# Editing a nanobody against 3,4-dihydroxy-2-butanone-4-phosphate synthase

The target, 3,4-dihydroxy-2-butanone-4-phosphate synthase from Mycobacteriaceae: MRDDMVVAEISCGRAAVILDGERGALLFFAAEAASAQLLNFAIRYSSGLIHAAMRSDRLDRLRIHDQPVLPSEDRALGFTVSVDAVGTGTGISGQARAQTLRALGSAQTTPEDLVRPGHVLPVRCPHVPRNAQDLVWDRMVRIVERAGCTPVAAACRLVHDSGDVLDDAAAEDFAATFGLALVSAPQRVRVLAAGA

The starting nanobody, numbered sequentially along its chain: QVQLVESGGGMVQPGGSLRLSCAASGFTVSDNRISWVRRAPGKGPEWVSTIGAGDGSTNYADSVKGRFTISRDNAKNTLYLQMNSLKPEDTALYYCAAPDESTLRSHWGQGTQVTVSS

Modelled complex:
């Protein structure tokens, strides 16, 4: 399935696969469209670490801060503190994480609708990408935005039953098996090309 | 089995209006998130509008906001797209897309052609 079909699938609340080479492919969908069914699927076939990729202005408005790191660490991942929506019990179930994703994907959500820490791990998409890893998150957010959804992408790294991430060939087979749309990862790491 | 049948396309002059229909069977329109998507010649699909399940909240692409209206008729299980003030750049094949609860995919109709020209 070609890249141009991905926007249509996302607009209807469906998931897609994005290739990311050696880092492992991701499953993604619009956070506003998250459901228990999507989360069950995502949890079953992924690392189980569920992200919400979103831009800095939205994270800041929701008062979701970066995690502290040592000066010597690579900060390329952009992980923030994790969150749960209020009223989700333990916050860990597929239904609870779907509710948290929907909250992150709602224009009406306020900082008080979330608790920190939680069980969904946002990823900051800076206005100027710092490296190749920022590009894949930014591309998912852009696809979700082009699909008419709030620009928050739910995402998780796909994992084989052996525990390894899926390389491009395995991710292509996965997408074909489940009839999911497939997106190539961005290859360029140039600051000027990363304009929104 | 989910089926979607689009209709109501045709040729119209700039500034004109058309009303597209998407007749659905095999699922309930009001229970699902359903979208209009269009494909202009030589371009990929462009999202146009979505109507949400339940309360029926609506959202539109910037290029059609204020000119197009998405709606549904629950008794007829049918989705509509009212297109006013049509422009040549609205020329496209228009599809409705809906989820298939038995799979992780959307269903697509065959589309209905809208042509806006003098």
């Amino acid at each position: 399935m070609r890249d141009d079909m991905v926007v249509a699938e996302i607009s209807c609340g469906r998931a897609a696969v994005i290739l990311d080479g050696e880092r492992g492919a991701l499953l993604f969908f619009a956070a506003e469209a998250a459901s228990a069914q999507l989360l069950n699927f995502a949890i079953r076939y992924s690392s189980g670490l569920i992200h919400a990729a979103m831009r800095s202005d939205r994270l800041d408005r929701l008062r979701i801060h970066d995690q502290p790191v040592l000066p010597s660490e690579d900060r390329a991942l952009g992980f923030t503190v994790s969150v749960d929506a209020v009223g989700t019990g333990t916050g860990i179930s597929g239904q609870a994480r779907a509710q948290t994703l929907r909250a992150l994907g709602s224009a009406q959500t306020t900082p008080e609708d979330l608790v920190r820490p939680g069980h969904v791990l946002p990823v900051r998409c800076p206005h100027v990408p710092r490296n190749a890893q920022d590009l894949v998150w930014d591309r998912m957010v852009r696809i979700v935005e082009r699909a008419g959804c709030t620009p928050v992408a739910a995402a998780c790294r796909l994992v084989h039953d052996s525990g390894d991430v899926l390389d491009d060939a395995a991710a292509e087979d996965f997408a074909a098996t489940f009839g999911l749309a497939l997106v190539s990862a961005p290859q360029r790491v140039r600051v000027l090309a990363a304009g929104a | 089995q989910v089926q979607l049948v689009e209709s109501g396309g045709g040729m119209v002059q700039p500034g004109g209006s058309l009303r597209l229909s998407c007749a659905a069977s095999g699922f309930t329109v009001s229970d699902n998130r359903i979208s209009w998507v269009r494909r202009a010649p030589g371009k990929g699909p462009e999202w146009v509008s979505t109507i949400g399940a339940g309360d029926g909240s609506t959202n539109y692409a910037d290029s059609v906001k204020g000119r197009f209206t998405i709606s549904r008729d629950n008794a007829k299980n049918t989705l509509y797209l009212q297109m006013n003030s049509l422009k040549p750049e609205d020329t496209a094949l228009y599809y409705c897309a809906a989820p298939d609860e038995s799979t992780l995919r959307s269903h697509w109709g065959q589309g209905t052609q809208v042509t806006v020209s003098s």

All structures and outcomes here are computed predictions rather than measurements, and real binding may differ.

## CDR3 and CDR1

What do L104M and S106Y do in the binder's CDR3 loop?

They are predicted to be very harmful. Beforehand, binder Leu104 rests against target Phe41, and binder Ser106 hydrogen bonds to target Glu9. With flexible methionine and bulky tyrosine in their places, the nanobody cannot be placed reliably on the target. Either edit could be responsible, and the starting sequence remains the working design.

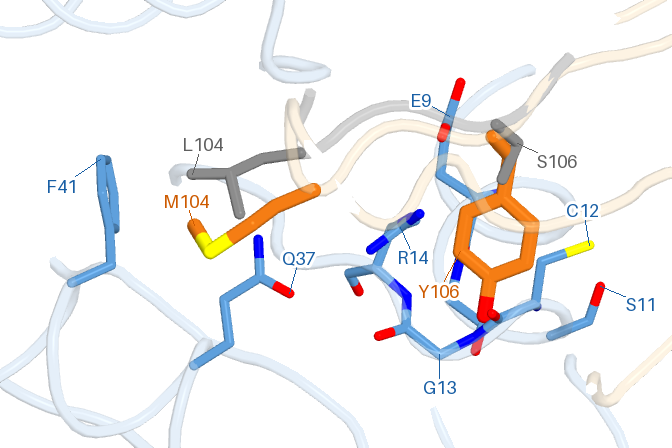
L104M and S106Y, overlaid on the earlier pose near target Glu9, Arg14 and Phe41, with old side chains gray, new ones orange and target residues blue. The close-ups each come from a single predicted structure, whose polar contacts are dashed; the description keeps to bonds found in a majority of the models.

What happens with R33M in CDR1?

This step is also predicted to be very harmful, and is dropped. Binder Arg33 forms a salt bridge with target Glu32, touches Cys12 and hydrogen bonds to the backbone of Ser11. Methionine can make neither polar link, and no dependable complex emerges, suggesting that this particular design relies on them.

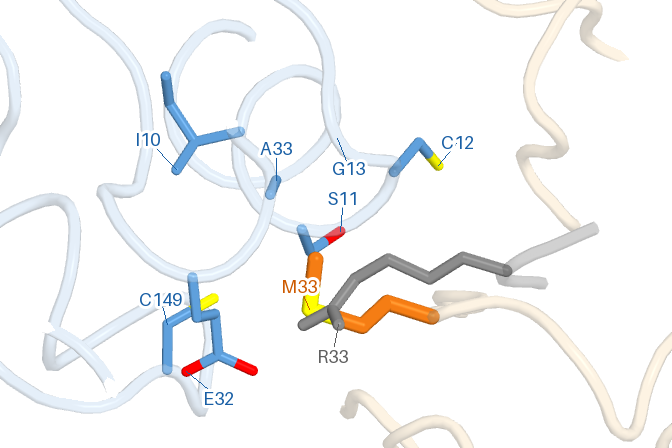
R33M beside target Ser11, Cys12 and Glu32.

How do P99M and E101Q fare in CDR3?

The pair is predicted to be very helpful and enters the working design. Binder Pro99 only grazes the target, whereas Met99 lies against its Gly13, Arg14 and Leu38. Binder Glu101 scarcely reaches target Gln37, while neutral Gln101 hydrogen bonds to target Ser35. Binder Leu104 also gains contact with Gln37. A closer fit across the loop may explain the gain, though neither edit can be credited alone.

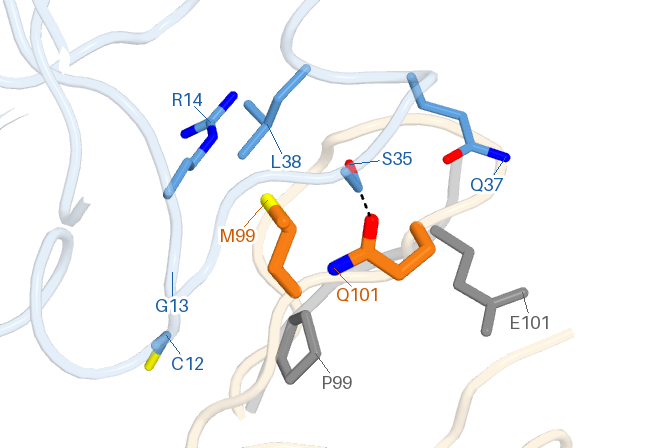
P99M and E101Q with target Gly13, Arg14, Ser35 and Leu38.

What follows from R33Y in CDR1 together with S106T in CDR3?

The prediction is strongly harmful, so neither is kept. The nanobody sits differently: its Tyr33 meets target Phe41, Arg44, Tyr45 and Phe178, where Arg33 had paired with target Glu32. Binder Thr106 hydrogen bonds to target Asp173 and Thr177, replacing serine's bond to Glu9. New contacts need not mean progress when they replace the existing interface.

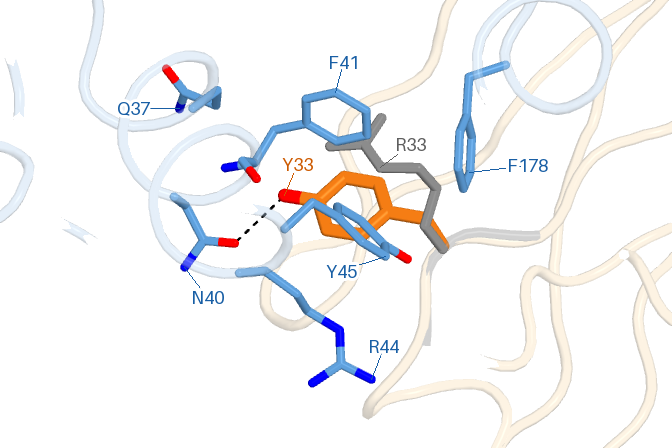
R33Y near target Phe41, Arg44, Tyr45 and Phe178, with the earlier binder overlaid on the new pose.

What does an aromatic ring do in CDR3, with M99Y?

It is predicted to be harmful, and the binder keeps Met99. Tyrosine still touches target Gly13 and Arg14 but trades Leu38 for Cys12. Elsewhere, binder Trp108 gains contact with target Glu9, while binder Arg33 loses its packing against target Glu32. A rigid ring may follow this surface less well than a flexible chain.

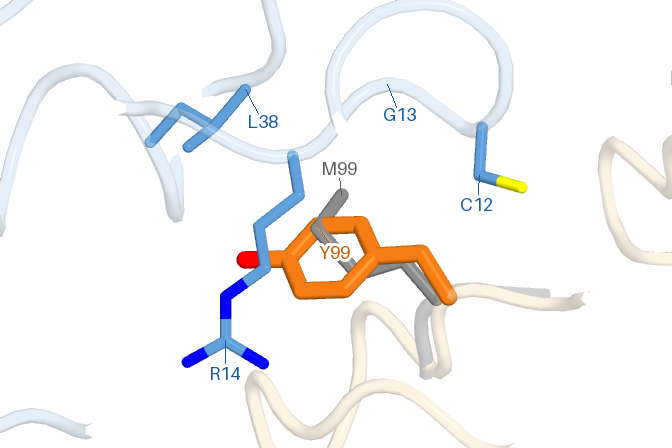
M99Y among target Cys12, Gly13, Arg14 and Leu38.

How does the design respond to T50D in CDR2 and L104Q in CDR3?

Together they are predicted to be very harmful, and both are discarded. Binder Thr50 lightly brushes target Ser11 and Ala147, while binder Leu104 nestles against target Gln37, Leu38 and Phe41. After the edits, no convincing placement remains. Burying an aspartate's charge could be costly, as could setting a polar amide against a largely hydrophobic patch.

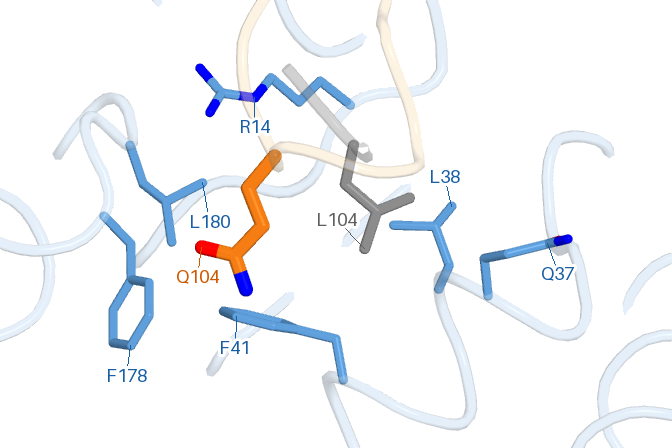
L104Q, overlaid on the earlier pose near target Gln37, Leu38 and Phe41.

What about histidine in CDR1, with R33H?

The edit is predicted to be very harmful and is set aside. The pose shifts, with binder His33 meeting target Phe41, Tyr45 and Phe178 instead of arginine's partners Ser11, Cys12 and Glu32. Binder Gln101 also loses its hydrogen bond to target Ser35. The resemblance to the tyrosine variant suggests that a ring here favors the target's aromatic patch at the expense of the original fit.

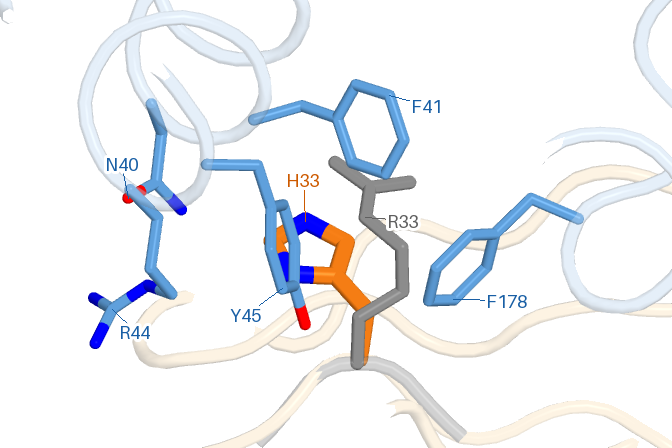
R33H near target Phe41, Tyr45 and Phe178, with the earlier binder overlaid on the new pose.

What does R33M do now that the binder carries Met99 and Gln101?

This time it is predicted to be helpful, and it joins the working design. Methionine gives up the salt bridge but still touches target Ser11, Cys12 and Glu32, adding Ala33 and Cys149. Binder Ser35 and Met99 gain hydrogen bonds to the target backbone at Ser11 and Cys12, respectively. The remodelled CDR3 plausibly holds the nanobody well enough for nonpolar packing to replace a charge pair. An edit's value can reverse with its surroundings.

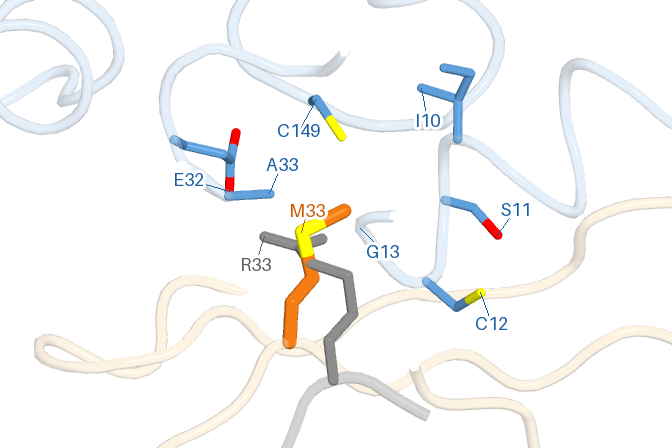
R33M with target Ser11, Cys12, Glu32, Ala33 and Cys149.

## CDR2 and its neighboring loops

What comes of combining A53P and S57R in CDR2 with S106M in CDR3?

The combination is predicted to be helpful, and all three carry forward. Binder Ser57 has no lasting target contact, but Arg57 forms a salt bridge with target Glu32. Binder Met106 exchanges serine's hydrogen bond to target Glu9 for packing against Glu9, Cys12 and Arg14. Position 53 makes no consistent contact either way.

Meanwhile, binder Trp108 reaches target Met5, and binder Met33 and Ser35 lose some packing. The new charge pair and broader nonpolar contact may both contribute, but their shares cannot be separated.

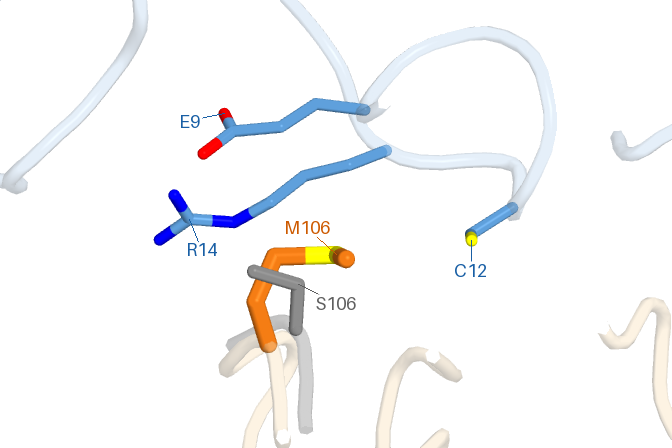
S106M beside target Glu9, Cys12 and Arg14.

What if M33R and M99P restore the original residues in CDR1 and CDR3?

Going back is predicted to be very harmful, so both methionines stay. Binder Met33 covers target Cys12 and Ala33, and binder Met99 covers target Gly13, Arg14 and Leu38. Without them, the nanobody's position becomes uncertain. Lost packing is a likely cause, and Arg33 might also compete with the binder's Arg57 for target Glu32.

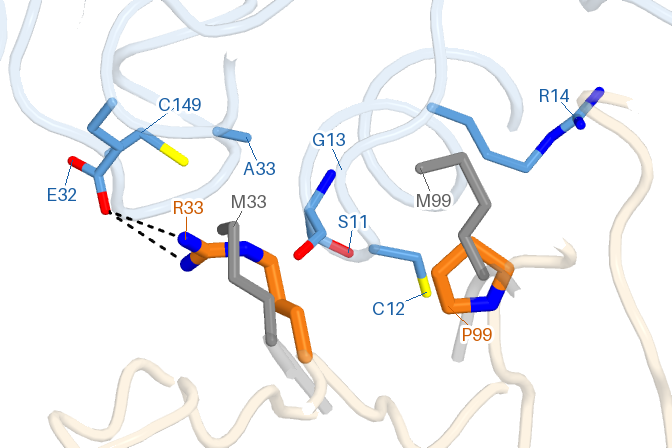
M33R and M99P near target Cys12, Gly13, Arg14, Glu32 and Ala33.

What is the effect of T50A in CDR2?

This small edit is predicted to be very harmful and is not kept. Binder Thr50 only skims target Ser11 and Ala147, and alanine skims Ser11 alone. In the binder's framework, Trp47 gains a hydrogen bond to target Ser11, but Pro45 and Trp108 lose contact with target Asp4 and Met5. The faint local contacts do not explain so large an effect; threonine may help seat the framework against the target's helix.

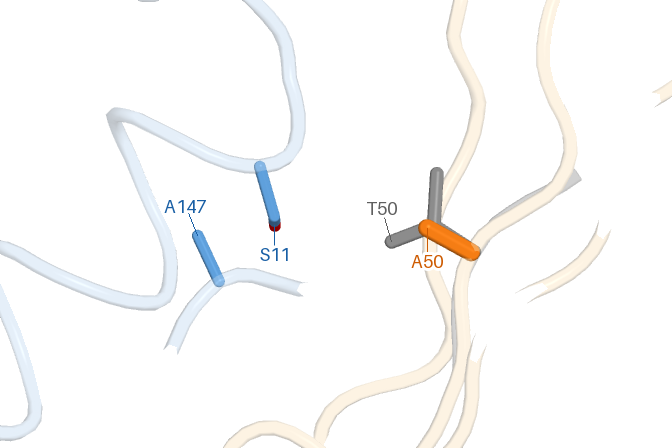
T50A next to target Ser11 and Ala147.

How do M33I in CDR1 and R57S in CDR2 turn out?

They are predicted to be very harmful, leaving the working design unchanged. No trustworthy pose is found. Serine cannot reproduce binder Arg57's salt bridge to target Glu32, and branched isoleucine may fit target Cys12 and Ala33 less well than methionine does. This step cannot distinguish the two explanations.

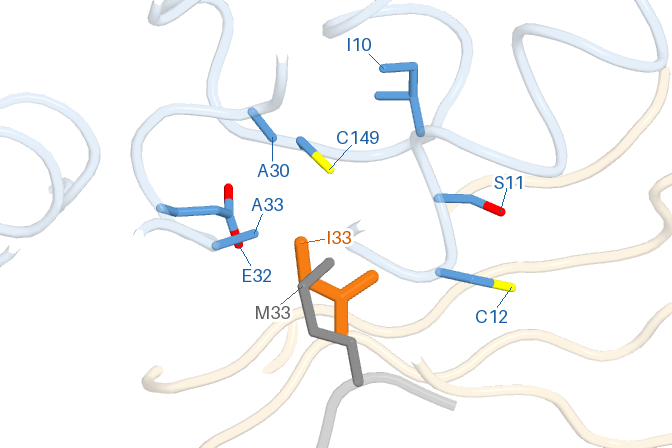
M33I near target Cys12, Glu32 and Ala33.

What happens with T50V in CDR2 plus M99F and Q101L in CDR3?

This hydrophobic trio is predicted to be very harmful and is dropped. Binder Val50, like threonine, hardly meets the target. Binder Phe99 keeps target Gly13 and Arg14 but loses Leu38, while binder Leu101 swaps the hydrogen bond to target Ser35 for contact with Gln37 and Leu38.

The pose shifts, binder Leu104 loses those same two partners, and binder Met33 leaves target Cys12. The new leucine may be displacing a residue already well placed.

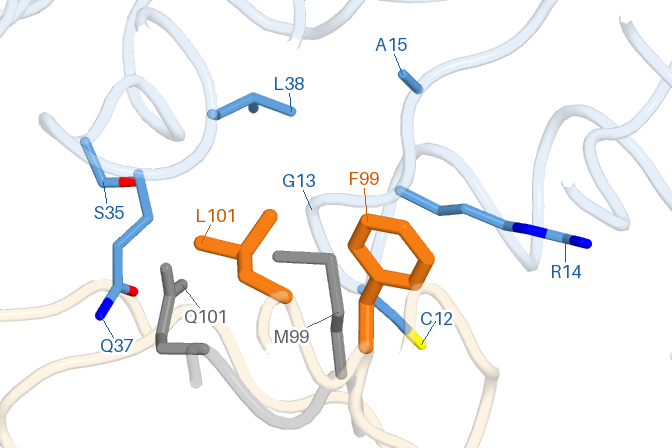
M99F and Q101L with target Gly13, Arg14, Ser35, Gln37 and Leu38.

And Q101Y on its own in CDR3?

The predicted effect is very harmful, so glutamine stays. Tyrosine loses the hydrogen bond to target Ser35 and makes only glancing contact with it and with nearby Ala33 and Gln37. Binder Pro45 also parts from target Asp4. The ring seems to add bulk without finding a surface to settle on.

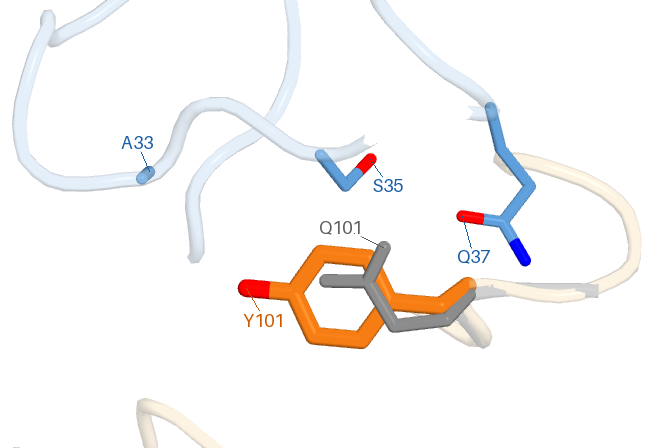
Q101Y beside target Ala33, Ser35 and Gln37.

## CDR2 and CDR3

What do G52K in CDR2 and S102T in CDR3 bring?

They are predicted to be helpful, and the working design takes both. Binder Gly52 has no stable target contact, whereas Lys52 lies along target Glu32, forms a salt bridge with it and hydrogen bonds to the backbone of target Gly148. Neither serine nor threonine at binder position 102 engages the target steadily. Binder Gln101 loses its bond to target Ser35, so that bond appears dispensable here. The contacts point toward lysine, although this step does not isolate it.

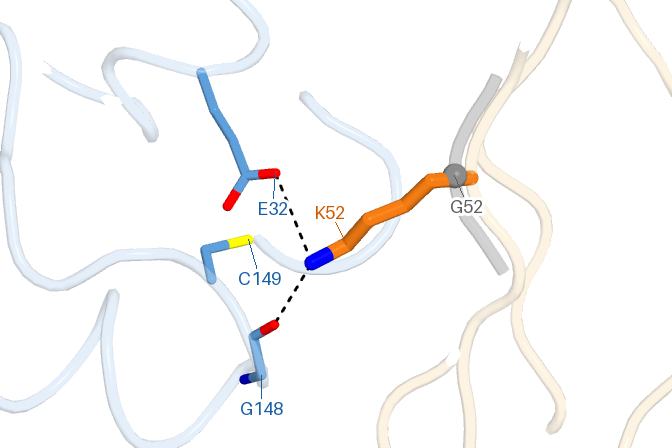
G52K with target Glu32, Gly148 and Cys149.

How do K52S in CDR2 and R105Q in CDR3 compare with that design?

The pair is predicted to be harmful and is not adopted. Binder Ser52 hardly reaches target Glu32 and loses both of lysine's polar links. Binder Arg105 sits near the like-charged target Arg14 and hydrogen bonds to the backbone of target Phe178; glutamine bonds to Arg14 instead. Any relief from charge repulsion apparently falls short of covering the losses.

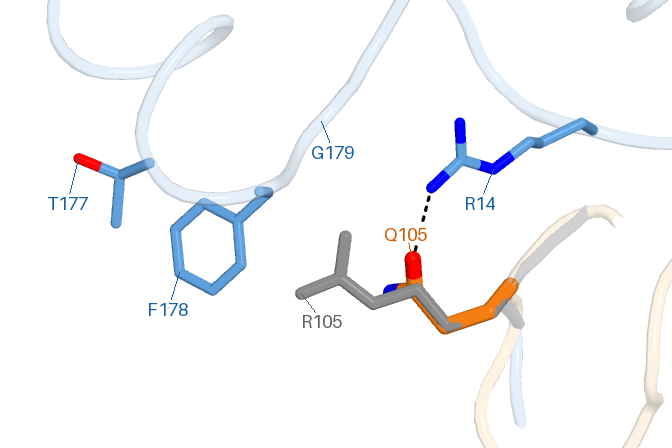
R105Q near target Arg14 and Phe178.

What does K52S do alone?

It too is predicted to be harmful, and the binder keeps Lys52. Short, neutral serine again gives up the salt bridge to target Glu32 and the hydrogen bond to target Gly148. With binder Thr102 and Arg105 unchanged, this isolates a contribution from lysine, probably through its reach and charge.

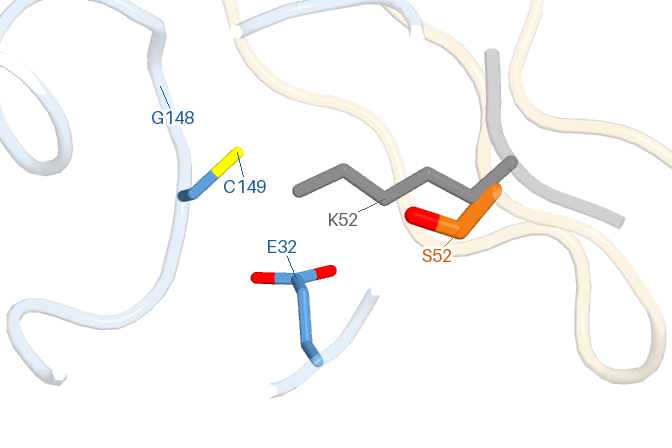
K52S beside target Glu32, Gly148 and Cys149.

## The whole interface

The best design carries R33M, G52K, A53P, S57R, P99M, E101Q, S102T and S106M, which together are predicted to be very helpful relative to the start.

Its sequence: QVQLVESGGGMVQPGGSLRLSCAASGFTVSDNMISWVRRAPGKGPEWVSTIKPGDGRTNYADSVKGRFTISRDNAKNTLYLQMNSLKPEDTALYYCAAMDQTTLRMHWGQGTQVTVSS

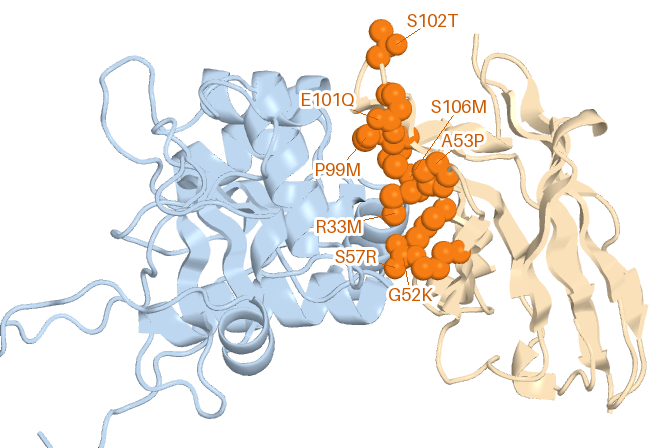
The final complex, with the target pale blue, the binder pale orange and side chains that differ from the start as orange spheres.

What does this target want from a binder?

The predictions favor flexible, nonpolar side chains around target Cys12, Gly13 and Arg14, supplied by binder Met33, Met99 and Met106, with Met33 helping only after the edits at 99 and 101. They also favor long, positive side chains facing target Glu32, here binder Lys52 and Arg57, and binder Leu104 against target Gln37, Leu38 and Phe41.

The binder's framework residues Val37, Pro45, Trp47 and Trp108 cover the target helix from Asp4 to Ser11. Binder Ser35 and Asn59 add hydrogen bonds to target Ser11 and Gly148. Threonine at binder position 50 and glutamine at 101 are preferred despite having little direct contact in the final complex.

The predictions argue against aromatic rings at binder positions 33, 99 and 101, against shortening its Thr50 or Lys52, and against edits that gain contacts by moving the nanobody out of its established pose.